# Mutating a nanobody against a MaoC family dehydratase

Target, the MaoC family dehydratase from Natronorubrum halophilum: MSTHSQRRGDRYFEDVELGEERTVTDARTITEADIVNYAGVSGDFGDIHVSEEAAKNTAFGRRIAPGNMVHAIAETIGINWAVEAFSYGHDTIRFVNPVFIGDTITVHTEVTDVAEYNEEFGRIVNTYTVTNQRDETVLVDDHILLVKRRTANE

Starting nanobody: QVQLVESGGGLVQAGGSLRLSCAASGNIGSISAMGWYRQTPGSQRELVATILSVDGKWAGNTNYVDSVKGRFTISGDNAKNTVYLQMSSLKPEDTAVYYCNLSTVDSTTSEYYEYWGQGTQVTVSS

In silico complex, binder last:
Amino acid sequence: MSTHSQRRGDRYFEDVELGEERTVTDARTITEADIVNYAGVSGDFGDIHVSEEAAKNTAFGRRIAPGNMVHAIAETIGINWAVEAFSYGHDTIRFVNPVFIGDTITVHTEVTDVAEYNEEFGRIVNTYTVTNQRDETVLVDDHILLVKRRTANE
Amino acid sequence: QVQLVESGGGLVQAGGSLRLSCAASGNIGSISAMGWYRQTPGSQRELVATILSVDGKWAGNTNYVDSVKGRFTISGDNAKNTVYLQMSSLKPEDTAVYYCNLSTVDSTTSEYYEYWGQGTQVTVSS
């Protein structure tokens, strides 16, 4: 029995197709608790995120979620599960609209690149497009994954 | 840095109209909101109207203080990086210095910034 639980799928690099897409509609509502817990982990206690009185004096008018918090949440929603995969990095992360407490996000994933990497792993790019309940894009992320190849005789 | 330049203020008779402009220059963050505030001597600055940037355009949600609803309209011109406040049915109590504000979050550092214009005087005579 594993001492921790990780989600794993049954897919290898060869099973991932360019242009493959997945949508998790209304996947997660962003809450005040999320922002407070993120502040505790990250150290980001910026007034725009944690002080309603300070935030309402800004042109935003209310607290906004930290961009990196929304990114972390969206990535876990959008990722393709595989036998073994590692996050290699990101080419682009763009925070394009504010996310407010109470917003519900939808995560759209498209495989936008598939390439050889080495004998053990292939390289894919997942492009995540995150929208809110008003159909506005709030975040775009190009996530580079190294996905285990199906071991074969060559 | 960002600089904000207001224009369009002046003297107008009650019932008249003015259009204020706020032109932004410099590197504006991708998550931003612009607002108009006003202030009379001896009072705190009051939020008048706001507009959010949505998908890189000044076309997002707008909000207004109750005293100007139905009379003032905030809008944007993305090509000129300019936000407007169209003021109609002006009243003497609208007399104030009007300030443009840009609130933004830097997409790289996640740091919050505020920028203010120098202000433009609006005077509504009875």

The site included two main stretches of the target. Asn57 to Asn68 offered the nonpolar Ala59, Phe60 and Ile64, while Ile93 to Phe100 ran from a strand into a loop, mixing hydrophobic residues with Arg94 and Asn97.

All structures and binding effects here were computed, not measured. Numbering runs sequentially along each chain rather than following an antibody scheme. Mutations were always in the nanobody, and "the parent" means the best design so far.

## A33S and E114Y

Nanobody Ala33, in CDR1, rested against target Ala59 and Phe60, while Glu114, in CDR3, grazed target Asn57 and Thr58. The variant was predicted to associate less readily than the parent. No reliable pose emerged to show why.

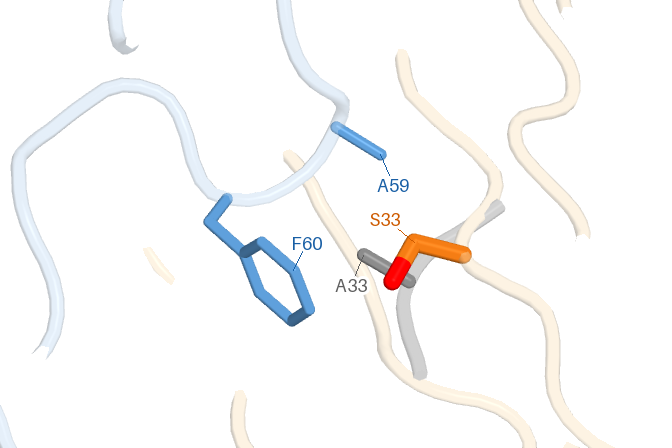
A33S beside target Ala59 and Phe60, with the old side chain gray, the new one orange and target residues blue. Only one of the repeated predictions is pictured each time, with dashes for its possible hydrogen bonds; only those that persist from model to model count as bonds in the text.

## I31S and S103Y

Nanobody Ile31 lay against target Phe60 and Phe95 through Pro98, and Ser103 also met target Phe60. The mutations weakened predicted binding. The pose was uncertain, but shrinking Ile31 may have cost hydrophobic contact.

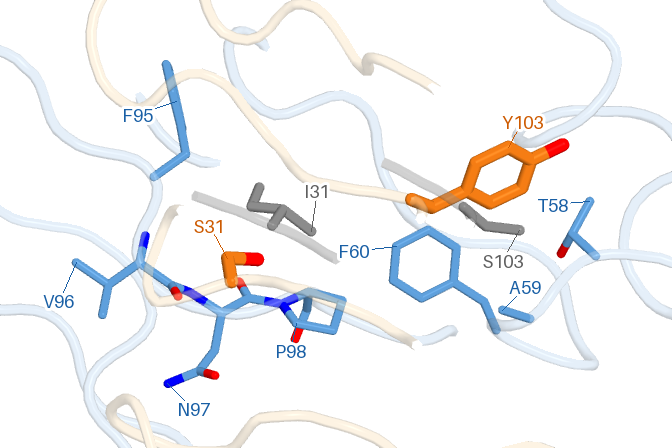
I31S and S103Y near target Phe60, Phe95 and Pro98.

## D55Q and S107W

Nanobody Asp55, in CDR2, hydrogen-bonded to target Asn97, and Ser107 brushed target Arg94 and Phe95. Per the model, this pair probably impaired recognition. Without a trustworthy structure, the cause remained open.

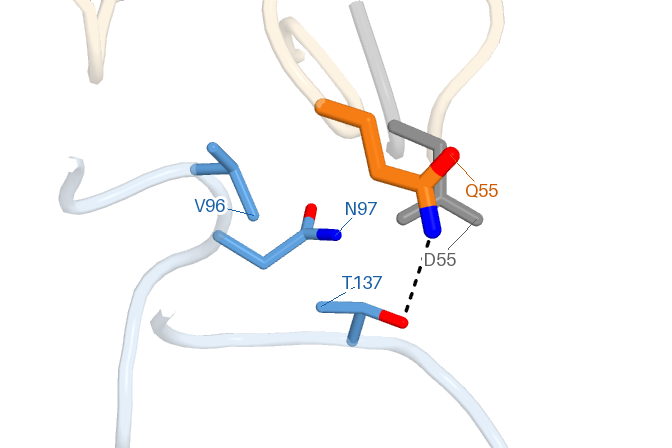
D55Q near target Val96 and Asn97.

## S103A and S107G

Both serines lay in CDR3, Ser103 against target Phe60 and Ser107 just reaching target Arg94 and Phe95. Versus the parent, this design was predicted to bind better, and it was carried forward.

Ala103 kept its contact, and the Gly107 backbone hydrogen-bonded to that of target Gly67 and Asn68. Nanobody Leu52, Val105 and Ser110 gained contacts with target Pro98, Ile64 and Asp44, respectively. Glycine's flexibility may have let the loop settle closer, although neither mutation was tested alone.

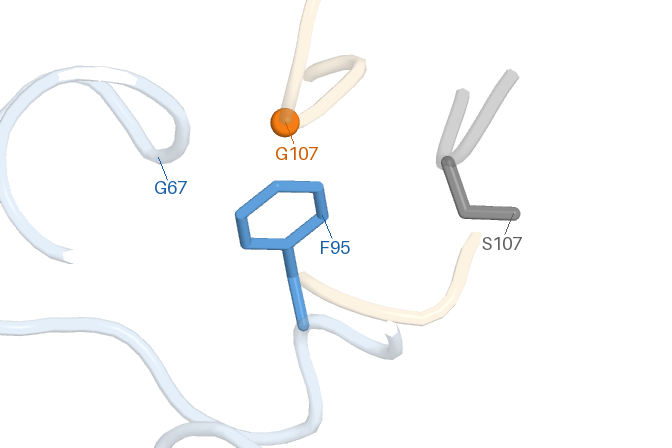
S107G near target Gly67 and Phe95, with the old nanobody overlaid on the new pose.

## T50W, D55I and A103M

Nanobody Thr50 touched target Ala59, and Ala103 touched target Phe60. Asp55 now formed a salt bridge with target Arg94 and a backbone hydrogen bond with target Val96. The variant was expected to associate far less readily than the parent. It could not be placed reliably, so crowding and the lost charge were only possible explanations.

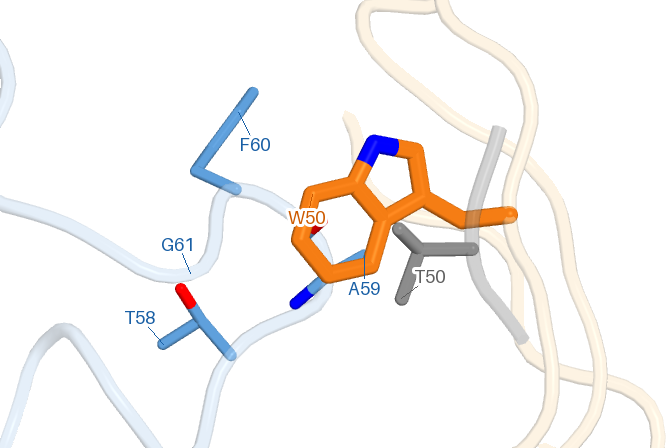
T50W near target Thr58, Ala59 and Phe60.

## I31L and T108F

Nanobody Ile31 contacted target Phe60, Phe95 and Pro98, while Thr108 lay against target Asn68 and hydrogen-bonded to it through its own backbone. These mutations strengthened predicted binding, giving a new parent.

Leu31 exchanged target Phe60 for Asn97. Phe108 kept the backbone bond and reached target Ile93 and Phe95. Covering these nonpolar strand residues with a ring plausibly helped, though Leu31 may have contributed.

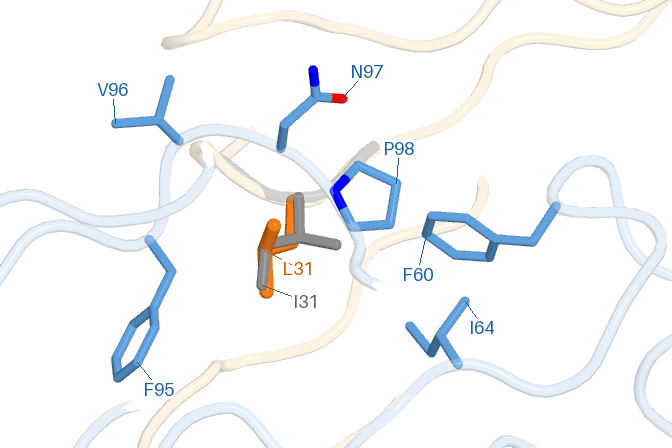
I31L among target Phe60, Phe95, Asn97 and Pro98.

## D55N, G107E and F108P

Nanobody Asp55 paired with target Arg94, Gly107 bonded to target Gly67 and Asn68, and Phe108 engaged target Asn68, Ile93 and Phe95. In the model, recognition was probably greatly impaired. No dependable pose resulted, but asparagine lacks the charge for a salt bridge, and glutamate and proline may have distorted CDR3.

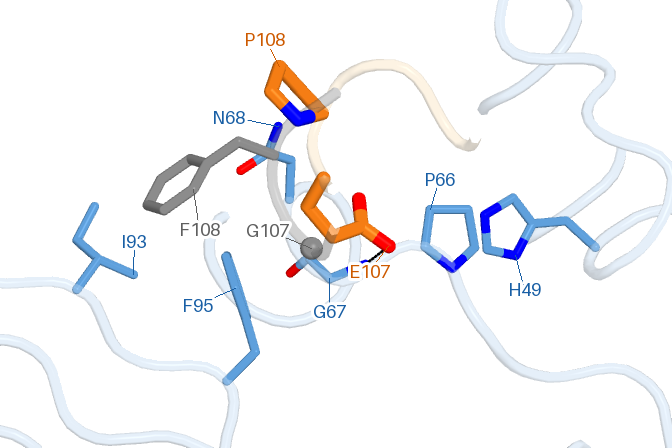
G107E and F108P near target Gly67, Asn68, Ile93 and Phe95.

## V54T, V105Y and Y112F

Nanobody Val54 skimmed target Val96 and Asn97, Val105 met target Ile64, and Tyr112 lay on target Ile48 and Thr58. The design was computed to bind better than the parent and replaced it.

Thr54 hydrogen-bonded to target Asn97, and Phe112 added contact with target Phe60. Tyr105 spanned target Ile48, His49, Phe60 and Ile64, hydrogen-bonding to His49 and the Gly67 backbone. Together these gains apparently outweighed the loss of Gly107's bond to target Gly67.

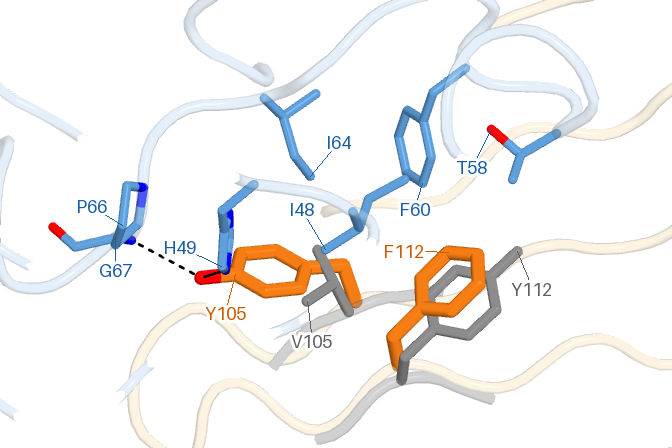
V105Y and Y112F near target Ile48, His49, Phe60 and Ile64.

## G107H and F112L

Nanobody Gly107 bonded to the backbone of target Asn68, and Phe112 covered target Ile48, Thr58 and Phe60. The variant was predicted to associate much less readily than the parent.

His107 touched target Phe95 instead, and Leu112 no longer reached target Ile48. Nanobody Tyr105 and Phe108 lost their bonds to target Gly67 and Asn68, suggesting that a side chain at 107 displaced the loop.

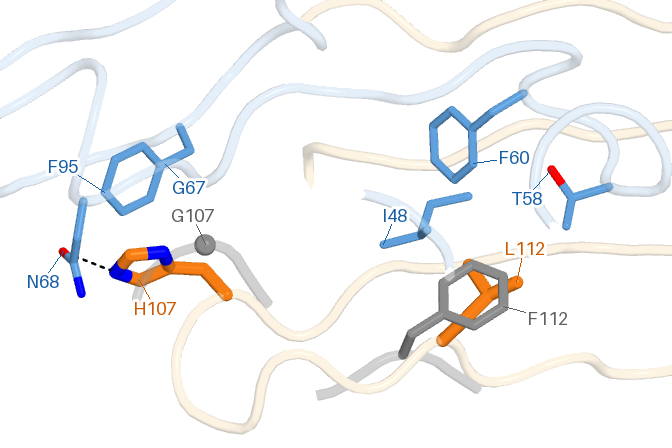
G107H and F112L near target Ile48, Phe60, Asn68 and Phe95.

## D55H and Y105E

Nanobody Asp55 paired with target Arg94, while Tyr105 engaged target Ile48, His49, Phe60, Ile64 and Gly67. The mutations greatly weakened modelled binding.

His55 lost the salt bridge and the backbone bond to target Val96, and Glu105 retained only target His49 and Ile64. Losing an ion pair and placing a charge among nonpolar residues could both have been costly.

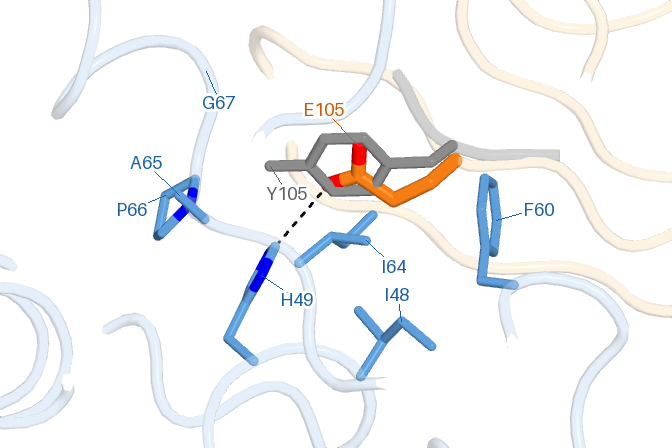
Y105E near target Ile48, His49, Phe60 and Ile64.

## G35L and S53P

Nanobody Gly35 scarcely reached target Ala59, and Ser53 only grazed target Val96 and Asn97. Per the model, the pair probably impaired recognition severely. There was no convincing pose, but added bulk or proline's rigidity might have disturbed the nanobody's own shape.

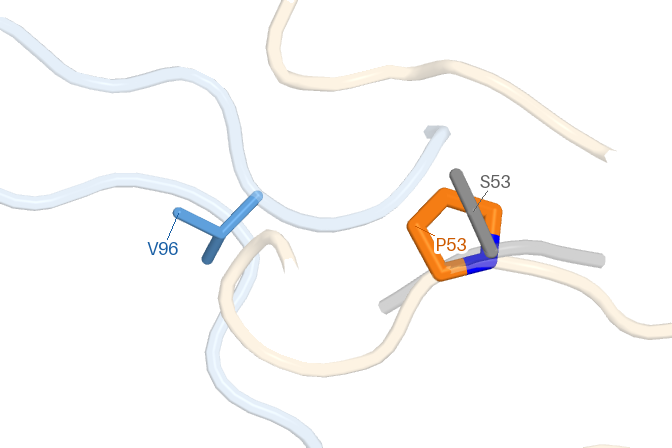
S53P beside target Val96.

## F108I and E114L

Nanobody Phe108 covered target Ile93 and Phe95, and Glu114 brushed target Thr58. Versus the parent, predicted binding was far worse.

Ile108 kept the same partners, Leu114 rested on target Thr58, and nanobody Tyr37 shifted a hydrogen bond from target Ala59 to Thr58. These contacts did not explain so large a drop.

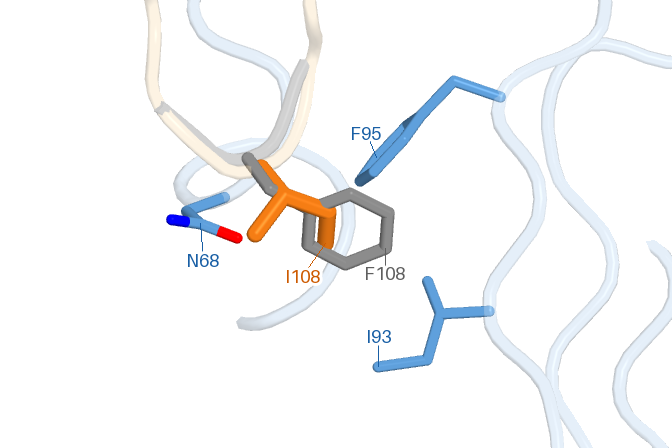
F108I near target Asn68, Ile93 and Phe95.

## L52W, D55E and N101Q

Nanobody Leu52 sat against target Phe60, Pro98 and Phe100, Asp55 paired with target Arg94, and Asn101 skimmed target Ala59. The variant was computed to associate far less readily than the parent.

Trp52 kept the same neighbours and Gln101 bonded to the backbone of target Ala59, but Glu55 lost the salt bridge. Side-chain length at 55 may therefore matter alongside charge, though tryptophan's bulk could also have hurt.

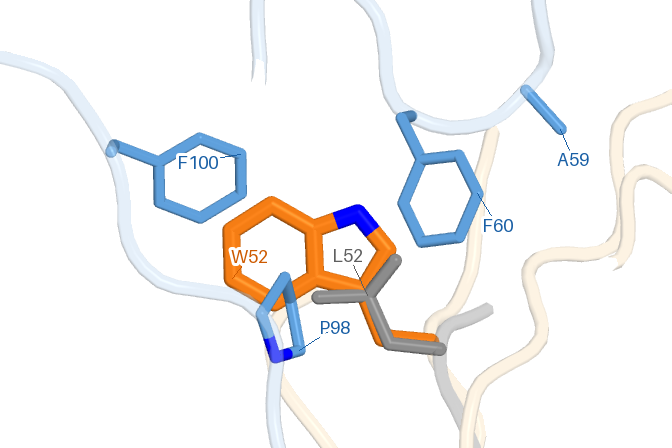
L52W near target Phe60, Pro98 and Phe100.

## S30A, L31S and F108T

Nanobody Ser30 hydrogen-bonded to the backbone of target Phe95, a residue that Leu31 and Phe108 both touched. The mutations sharply weakened predicted binding.

Ala30 traded its bond for contact with target Val96, Ser31 made only glancing contacts, and Thr108 lost target Ile93 and Phe95. Nanobody Thr54 and Asp55 also released target Asn97 and Arg94. Removing hydrophobic bulk probably loosened this whole side of the interface.

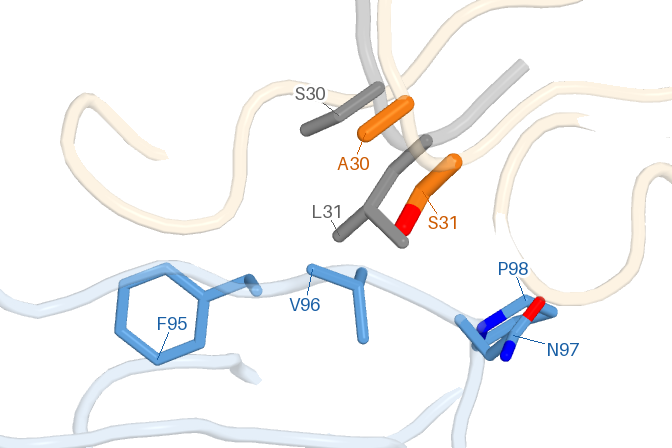
S30A and L31S near target Phe95, Val96, Asn97 and Pro98.

## T54Q and S110G

Nanobody Thr54 and Ser110 hydrogen-bonded to target Asn97 and Asp44, respectively. According to the model, recognition probably suffered. Gln54 still touched its partner, but both hydrogen bonds disappeared, a likely reason for the decline.

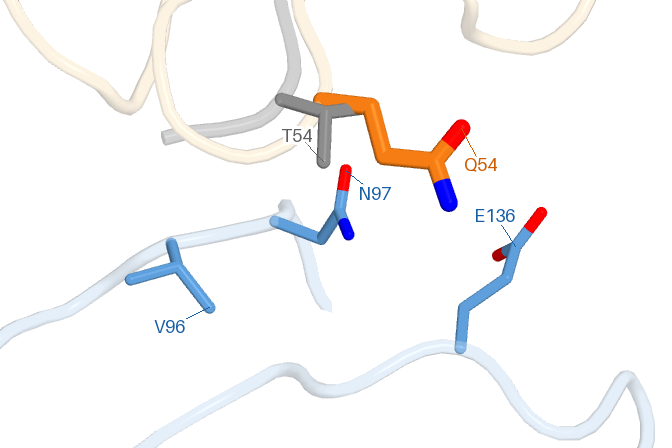
T54Q near target Val96, Asn97 and Glu136.

## Y105V and F108G

Nanobody Tyr105 lay against target Ile48, His49, Phe60 and Ile64, and Phe108 against target Ile93 and Phe95. This design was expected to bind worse than the parent.

Val105 reached only target Phe60 and Ile64, and Gly108 kept just its backbone bond to target Asn68. Gly107 regained its bond to target Gly67, apparently too little to compensate for the missing rings.

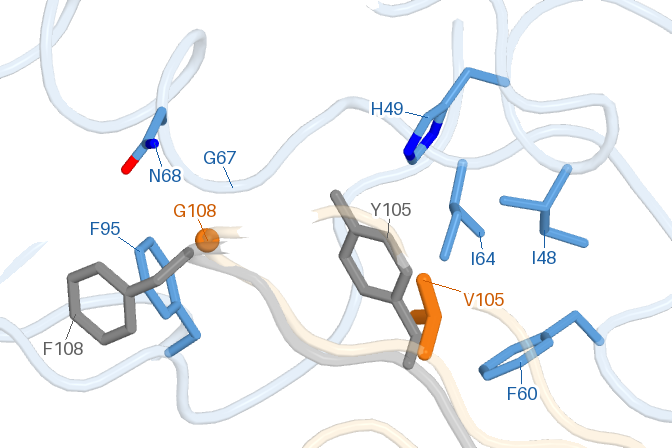
Y105V and F108G near target His49, Phe60, Asn68 and Phe95.

## L31H, T54Y and G107T

Nanobody Leu31 touched target Phe95, Asn97 and Pro98, Thr54 bonded to target Asn97, and Gly107 to target Asn68. The variant was predicted to associate far less readily than the parent. Its placement was unreliable, though larger side chains may have crowded these close contacts.

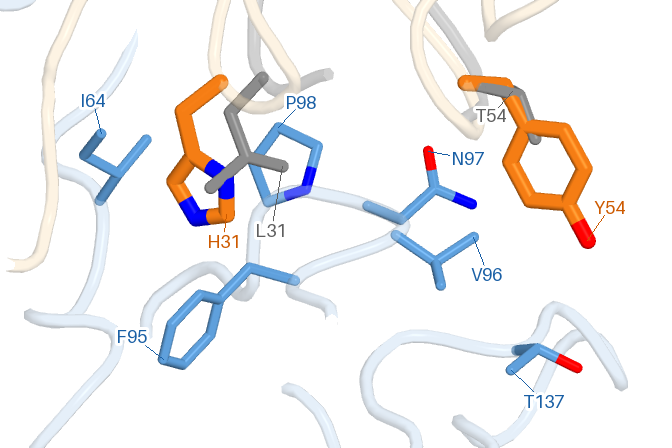
L31H and T54Y near target Phe95, Asn97 and Pro98.

## The resulting nanobody

The best design came from the V54T, V105Y and Y112F step and also carried I31L, S103A, S107G and T108F. It was predicted to bind far better than the starting nanobody, with a confidently modelled interface.

Its sequence: QVQLVESGGGLVQAGGSLRLSCAASGNIGSLSAMGWYRQTPGSQRELVATILSTDGKWAGNTNYVDSVKGRFTISGDNAKNTVYLQMSSLKPEDTAVYYCNLATYDGFTSEFYEYWGQGTQVTVSS

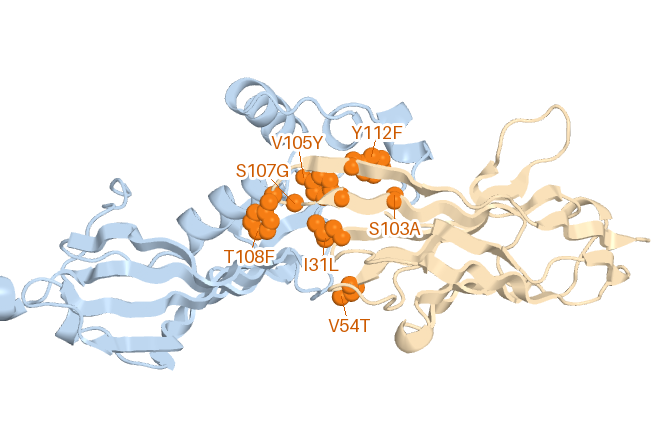
The whole complex, with the target pale blue, the nanobody pale orange and side chains differing from the start as orange spheres.

## What this target wants from a binder

The predictions favored broad hydrophobic coverage. Aromatic side chains at nanobody 105 and 112 covered target Ile48 and Phe60, with Tyr105 also supplying hydrogen bonds. Nanobody Phe108 and Leu31 shared target Phe95, while Leu52 and the small Ala33 and Ala103 met target Phe60.

They also favored short polar side chains: nanobody Asp55 for target Arg94, Thr54 for target Asn97, Ser110 for target Asp44, and Ser30 for the target Phe95 backbone. Glycine at 107 appeared to let CDR3 pair with the backbone of target Asn68.

The predictions argued against replacing Asp55, even with glutamate, adding a side chain at 107, removing the CDR3 rings, or making position 31 polar. Because every design combined mutations, each of these single-position preferences remains an inference.